The antibody covers a mostly looped surface of chitin oligosaccharide deacetylase, where polar and acidic side chains surround a tryptophan, next to a patch of strand bearing basic residues and another tryptophan.

Target sequence: MYICQDRLMRKYVNEMDVDDAMALRMIYYYPEWESGKAYTAENDCQVGYKVVRGGKLWKLRQEHTSQDDWAPGSTGTESLWEEICEQHDGTKYDAIPYNGNMALENGKYYTQDGVLYLCNRDTGNPVYHPLSALVGLYVEVVE

Starting antibody Fv: VH: EVQLVQSGAEVKKPGASVKVSCKASGFDVDDSDAHWVRQRPGQGLEWIGWILIDSGFTMFDPKFQGKARITVDASISTAYLELSRLRSDDTAVYYCSRKSLEYWGQGTLVTVSS VL: AVVMTQTPLSLPVTLGQPASISCKSSQSLEDGFGENALNWFQQRPGQSPKRLIYLASKRSSGVPDRFSGSGSGTDFTLKISRVEAEDLGVYYCWQRGSDSSTFGQGTKLEIK

This is the structural model for those sequences.
């Protein structure tokens, strides 16, 4: 029964030994972050326990009891929660997805809207424009 | 009812150490955080640092790194601030606070004079 | 480190009138979810501080609704819609930071 399988996955997903890439593919099964919940080993929430907040996946760094102002991603909660992000090495075959608000590094490849770009000059600071607007300045189209 | 009761006033000489206690009552056994804040005479509030009760993780303002130490004894619901190598400008009221600074102790006056 | 600057440092008021206190941070406090870890505290003469506001705009339990917080990024405001005698004292903003947390210098609310 699909509903039964889905419930079992949600019940046990945090007991599975999965890497970050697999955890991201399984994001639908991880519980939402809860204010007032004891994220402690005594409450079956050991370091590495994963929650969803804001459509992103977070893993527990320090055991604690949460509070309204400690949602993952809030400033000052970096010691409590680590965001699980896709990792990309910036090579041609493992290009970095660009969504704005990042510095571009010379020699690294980026993707946006299905187009591959090569950065040929460091931006130094985060940039926000579409990569198509940065062609001839910091990037060149690949293919 | 949540109460935080701190140890009594201390008088110390320069170079000494002091350990202030903060006993909590009315809290659940899974309480979250303890902070220490000082207020020097006629001045504002200064955040010293905090401890996560469940993990023992601590963090300090850089001014207090290496000078302050925060510990907890969960068996008696008590947090501690220890200050070392006291100077006269460490004379202040020291407050403990819990649960993201929602609850506050009554303060402990530490006087450092020769 | 993040510097918190309050204005004014002294605010003379008439009872029953509104009051407004500003807090500015040297860096944006806004996270990627639009939240700002900025709190407001009241300290009455001879008493311990009391938290009024957290996350810039949420009132702590038991805080009267004449107190409100607003702002985002670097500019924050505490408002008292009608000042009462029990509101006199010193008000502090406080930011929770990644490496440390800091208070503003305080604003003394006193009778004109």

Numbering runs sequentially along each chain. At the outset, the heavy chain lies mainly over the target from Gln62 to Trp70, while the light chain covers Asp68 to Glu78 and the patch around Arg53 and Trp58. Every structure and outcome here comes from computation, with nothing measured in a laboratory.

## Mutant 1

Q: What do heavy-chain S32K, S55R and F57W do to the starting design?

A: Predicted affinity is much lower. Originally, heavy-chain Ser32 rests against target Thr65 and Trp70, Ser55 grazes Gln62 and Glu63, and Phe57 lies on Gln62 and Ser79. Larger side chains may crowd this surface, but the mutant has no reliable pose to confirm it.

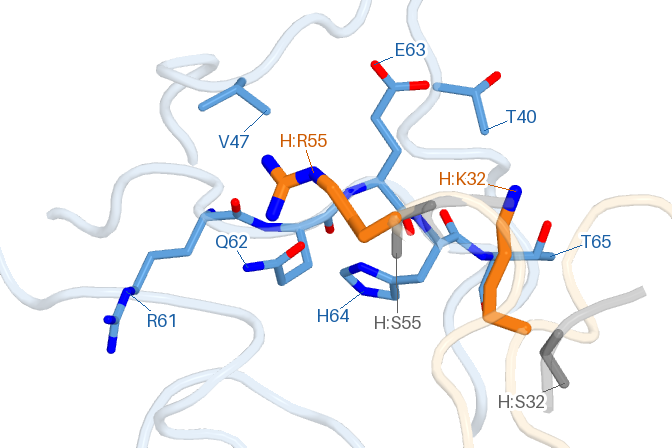
Heavy-chain S32K and S55R overlaid on the earlier pose near target Gln62 to Thr65, with old side chains gray, new ones orange and target residues blue. Only one of the repeated predictions is pictured each time, with dashes for its possible hydrogen bonds; the text counts only contacts that most of the models share.

## Mutant 2

Q: How do heavy-chain S100L and light-chain G97P fare?

A: They are predicted to impair binding severely. Heavy-chain Ser100 hydrogen-bonds to target Gln67, Asp69 and Trp70, which a leucine side chain cannot do. Light-chain Gly97 only brushes target Thr75 and Gly76, though proline could distort its loop. The new contacts are uncertain, and either replacement could be responsible.

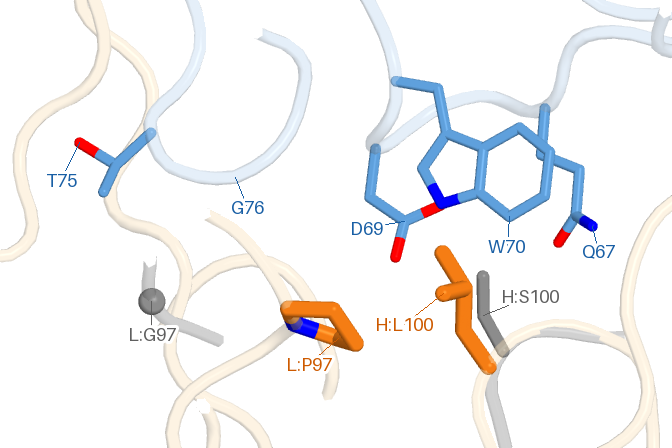
Heavy-chain S100L and light-chain G97P overlaid on the earlier pose near target Gln67, Asp69, Trp70 and Gly76.

## Mutant 3

Q: What follows from heavy-chain D30G with light-chain S98D?

A: Predicted affinity is lower. Heavy-chain position 30 loses its backbone hydrogen bond to target Thr65. Light-chain Ser98 bonds to target Glu78; aspartate instead bonds to the backbone from Gly76 to Glu78, bringing its negative charge beside that glutamate. Repulsion, or the heavy-chain loss, may outweigh the added bonds.

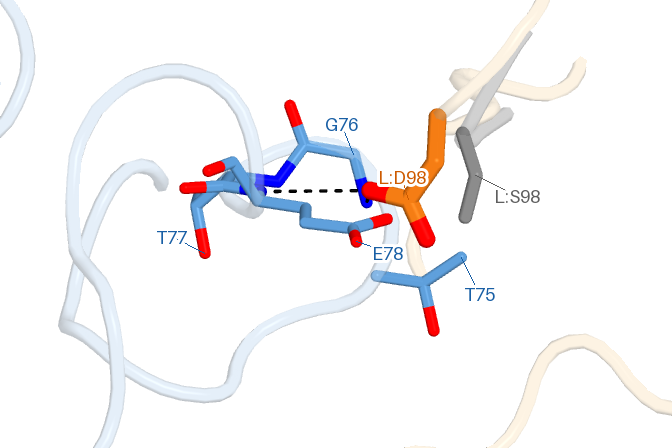
Light-chain S98D beside target Thr75 to Glu78.

## Mutant 4

Q: Suppose heavy-chain S32R and L52M join light-chain F33H and Y54R?

A: Predicted affinity is far lower. In the working design, still the starting sequence, heavy-chain Ser32 and Leu52 touch target Trp70, light-chain Phe33 covers target Arg53 and Trp58, and light-chain Tyr54 bonds to target Asp68. Packing at both tryptophans may suffer, but no dependable structure shows how.

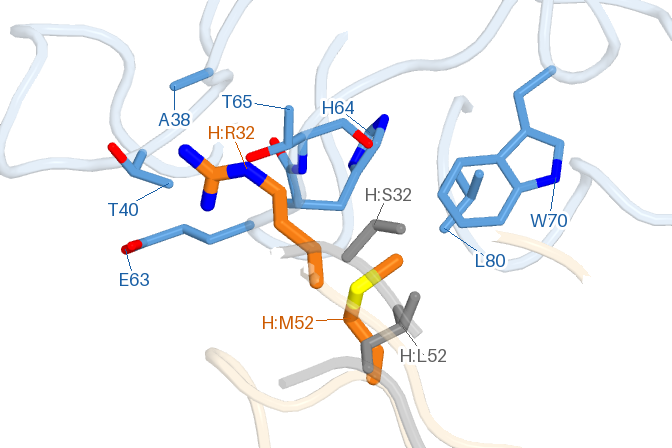
Heavy-chain S32R and L52M overlaid on the earlier pose near target Thr65, Trp70 and Leu80.

## Mutant 5

Q: What happens with light-chain D31E and L55F?

A: The pair is predicted to impair binding. Light-chain Asp31 sits against target Gly73 and Ser74, and Leu55 against Asp69. Each replacement keeps its general chemistry while adding bulk, so space may be limited, although the mutant's placement is unresolved.

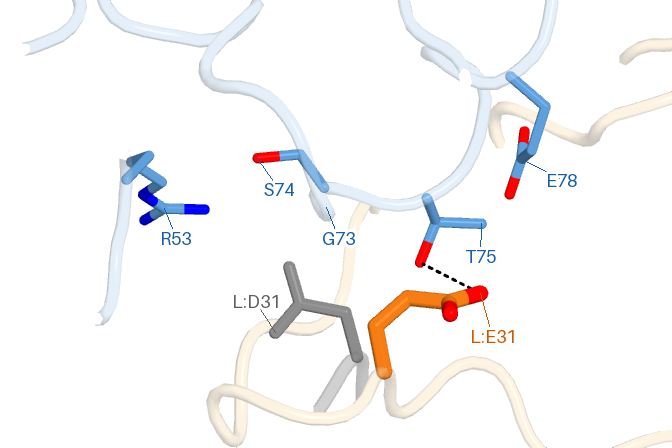
Light-chain D31E near target Arg53, Gly73 and Ser74.

## Mutant 6

Q: What about heavy-chain D54F with light-chain F33W, Y54I and S98G?

A: Predicted affinity is much lower, and no clear pose emerges. Heavy-chain Asp54, light-chain Tyr54 and light-chain Ser98 normally hydrogen-bond to target Thr65, Asp68 and Glu78, respectively. Their replacements lack those polar groups, while tryptophan may fit poorly beside target Trp58.

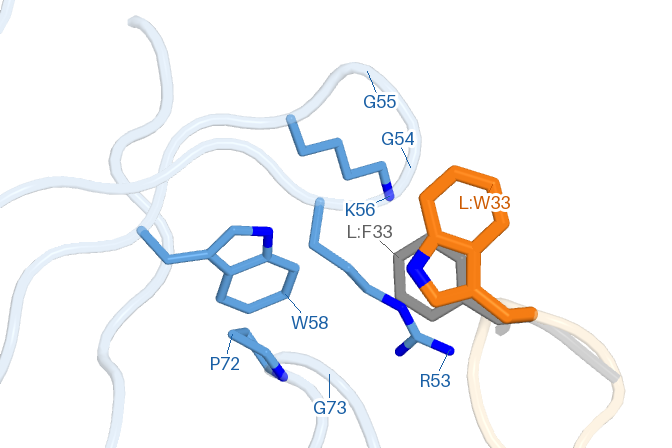
Light-chain F33W overlaid on the earlier pose near target Arg53, Trp58 and Gly73.

## Mutant 7

Q: Which way do heavy-chain S100M and light-chain F33Y move the prediction?

A: They are predicted to impair binding greatly. Methionine, like leucine earlier, removes the serine hydroxyl among target Gln67, Asp69 and Trp70. Tyrosine adds a hydroxyl to the ring lying on target Trp58. The serine loss is a plausible cause, but it is not isolated and the new geometry is uncertain.

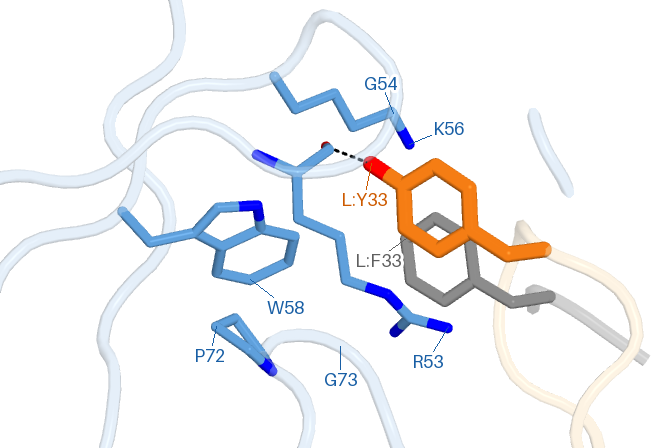
Light-chain F33Y near target Arg53, Gly54 and Trp58.

## Mutant 8

Q: What comes of heavy-chain D31G and light-chain L29R?

A: Predicted affinity is higher, and both enter the working design. Heavy-chain Asp31 has no stable contact, whereas glycine lightly touches target Thr65 and Trp70. Light-chain position 29 goes from grazing target Thr75 to bonding with it through the binder's backbone. Heavy-chain Ser32 loses its packing, however, and Asp33 its bond to target Gln67. A less negative binder may suit this acidic surface.

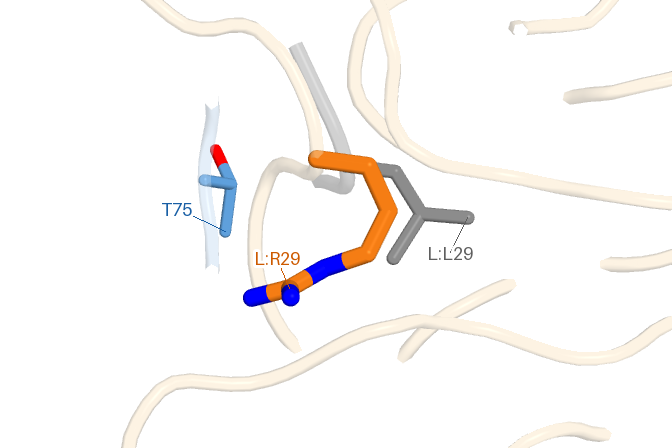
Light-chain L29R beside target Thr75.

## Mutant 9

Q: How do heavy-chain L52M, D54L and F57D do alongside light-chain F33N?

A: Predicted affinity is lower. On the heavy chain, Met52 keeps target Trp70 but loses Gln62, Leu54 gives up hydrogen bonding to target Thr65, and Asp57 gains a bond to target Gln62. Light-chain Asn33 trades ring packing on target Arg53, Gly54 and Trp58 for a bond to the Pro72 backbone. The new polar contacts apparently fail to repay the losses.

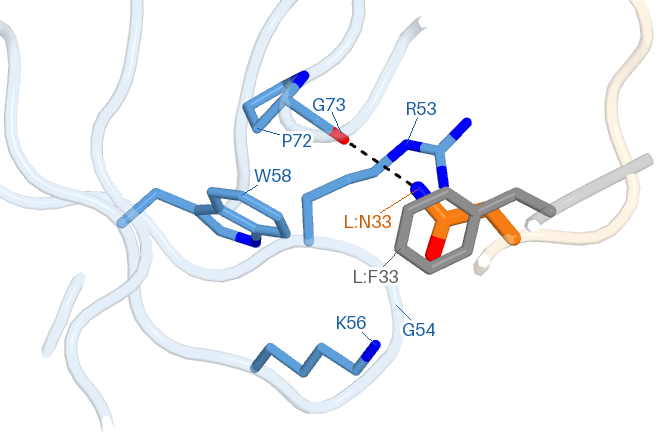
Light-chain F33N near target Arg53, Trp58 and Pro72.

## Mutant 10

Q: And heavy-chain F57N with light-chain D31G and L55M?

A: These are predicted to improve binding, and all are kept. Heavy-chain Asn57 hydrogen-bonds to target Gln62 where phenylalanine merely leans, and light-chain Met55 preserves contact with target Asp69. Light-chain Asp31, by now salt-bridged to target Arg53, gives way to a glycine whose backbone bonds to target Thr75. Its neighbours Glu30 and Gly32 gain backbone bonds to target Thr75 and Gly73, although light-chain Ser98 releases target Glu78. Glycine may let the loop settle closer than aspartate or glutamate allows.

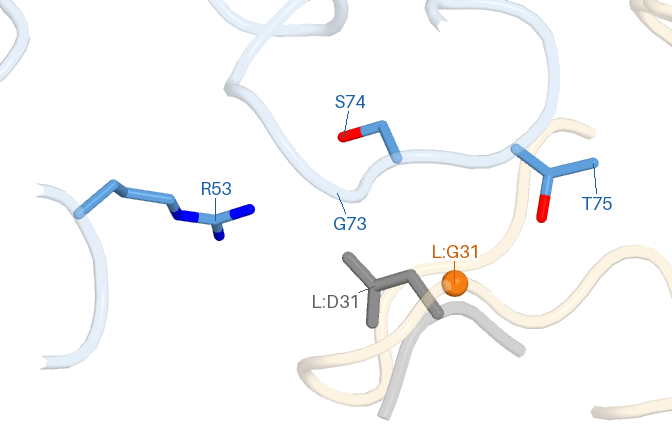
Light-chain D31G near target Arg53 and Gly73 to Thr75.

## Mutant 11

Q: What is the effect of heavy-chain S32Y, D33E and A34S with light-chain Y54H?

A: Predicted affinity is higher, making this the working design. Heavy-chain Tyr32 reaches target Thr65 and Gln67, where serine has no lasting contact. Heavy-chain Glu33 bonds to target Gln67 and touches Trp70, as aspartate does in the preceding design, and Ser34 makes no steady contact. Light-chain His54 turns a glancing touch into a hydrogen bond with target Asp69, which loses a bond to heavy-chain Ser100 and a salt bridge to light-chain Arg96. The new tyrosine and histidine plausibly help, though neither is tested alone.

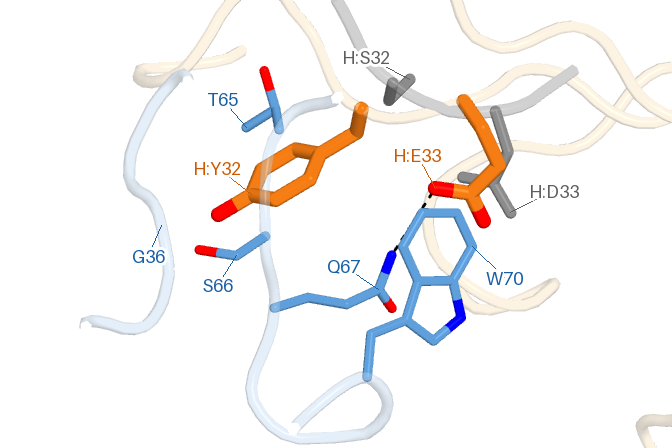
Heavy-chain D33E and S32Y near target Thr65, Gln67 and Trp70.

## Mutant 12

Q: Where do heavy-chain E33Y, L52K, S55Y and S100R lead?

A: Predicted affinity is far lower. Heavy-chain Glu33, Leu52 and Ser100 gather around target Trp70, while Ser55 bonds to the backbone of target Glu63. Added bulk and positive charge may disrupt this cluster, though the mutant cannot be placed reliably.

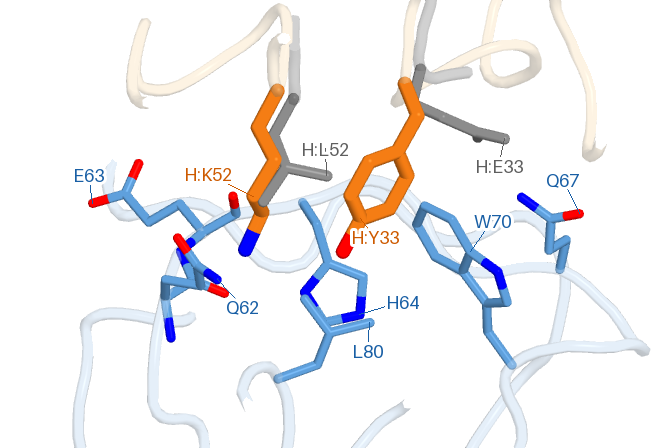
Heavy-chain L52K and E33Y overlaid on the earlier pose near target Gln62, Gln67 and Trp70.

## Mutant 13

Q: What if heavy-chain E33L and N57Q accompany light-chain F33Q and S98Y?

A: The set is predicted to impair binding sharply. It alters the hydrogen-bond partners of target Gln67, Gln62 and Glu78 (light-chain Ser98 has regained that last bond) and removes the ring over target Trp58. Without a trustworthy pose, these possible costs cannot be separated.

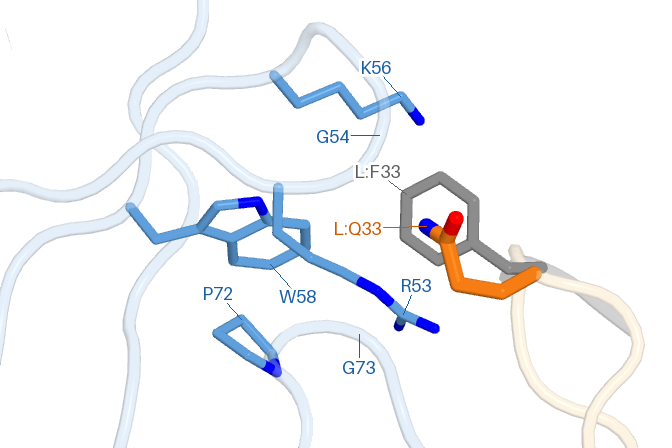
Light-chain F33Q overlaid on the earlier pose near target Arg53, Trp58 and Gly73.

## Mutant 14

Q: How does heavy-chain E33D with light-chain G97Y compare?

A: Predicted affinity is lower. Aspartate retains glutamate's contacts with target Gln67 and Trp70. Light-chain Tyr97 presses on target Gly76, which glycine only skims, while light-chain Arg96 loses its packing there. These modest shifts do not clearly explain the result.

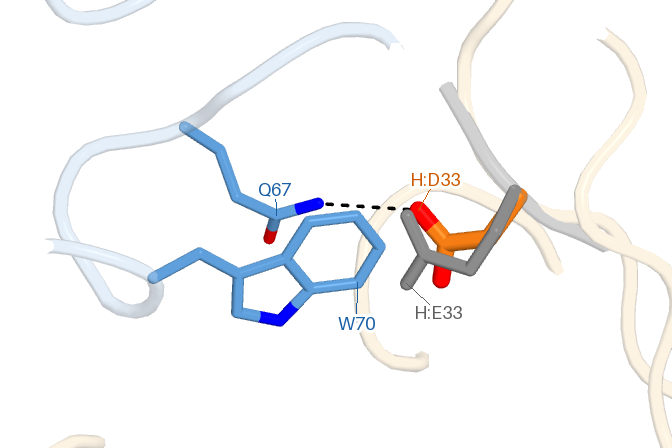
Heavy-chain E33D beside target Gln67 and Trp70.

## Mutant 15

Q: What do heavy-chain Y32N, D54P, K99V and S100F bring?

A: They are predicted to impair binding heavily. Heavy-chain Tyr32, Lys99 and Ser100 all meet target Gln67, and Asp54 bonds to target Thr65. The new arrangement is unclear, but proline and phenylalanine cannot supply the old side-chain hydrogen bonds, a likely cost.

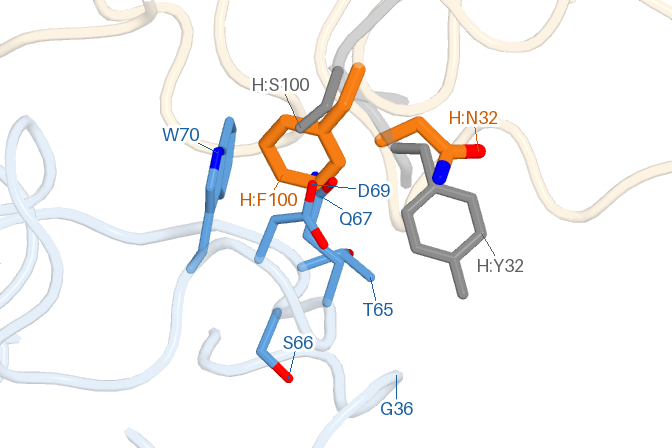
Heavy-chain S100F and Y32N overlaid on the earlier pose near target Thr65, Gln67 and Trp70.

## Mutant 16

Q: What results from heavy-chain G31D and light-chain S98Y?

A: Predicted affinity is much lower, with no settled pose. Heavy-chain Gly31 skims target Thr65, and light-chain Ser98 bonds to target Glu78. Restoring the acid may be unfavorable, or tyrosine may be too large for serine's place.

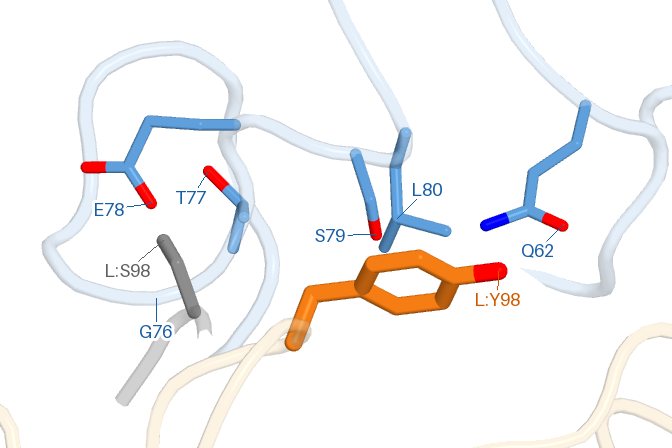
Light-chain S98Y overlaid on the earlier pose near target Gly76 to Leu80.

## What the predictions favor

The best design is mutant 11, with much higher predicted affinity than the start. It carries heavy-chain D31G, S32Y, D33E, A34S and F57N, and light-chain L29R, D31G, Y54H and L55M.

Final sequence: VH: EVQLVQSGAEVKKPGASVKVSCKASGFDVDGYESHWVRQRPGQGLEWIGWILIDSGNTMFDPKFQGKARITVDASISTAYLELSRLRSDDTAVYYCSRKSLEYWGQGTLVTVSS VL: AVVMTQTPLSLPVTLGQPASISCKSSQSREGGFGENALNWFQQRPGQSPKRLIHMASKRSSGVPDRFSGSGSGTDFTLKISRVEAEDLGVYYCWQRGSDSSTFGQGTKLEIK

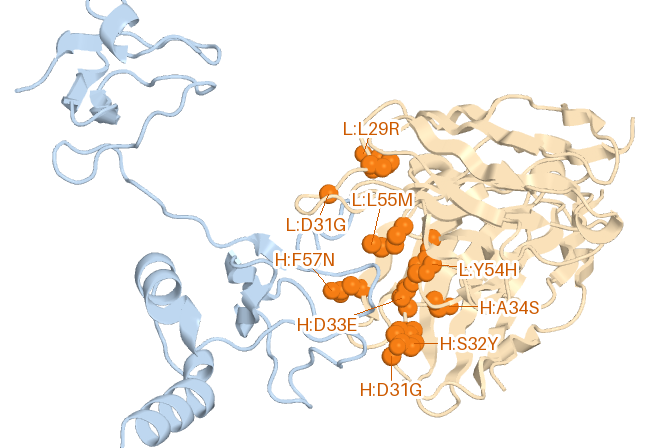
The final complex, with the target pale blue, the binder pale orange and side chains that differ from the start as orange spheres.

On the heavy chain, the predictions favor enclosing target Gln67 and Trp70 with aromatic Tyr32, acidic Glu33, aliphatic Leu52 and small, polar Ser100. Asp54 and Asn57 add hydrogen bonds to target Thr65 and Gln62.

On the light chain, they favor a loop containing Gly31 whose backbone bonds to target Gly73 and Thr75, with Phe33 over target Trp58 and Glu35 paired with target Arg53. Light-chain Arg51, His54 and Arg96 offer basic or hydrogen-bonding groups to target Asp69, and neutral Ser98 meets target Glu78.

They disfavor bulk at heavy-chain 100, nonpolar residues at heavy-chain 54, long basic side chains at heavy-chain 32, loss of light-chain Phe33, and an acid or large ring at light-chain 98. Because every mutant combines replacements, each single-position preference remains an inference.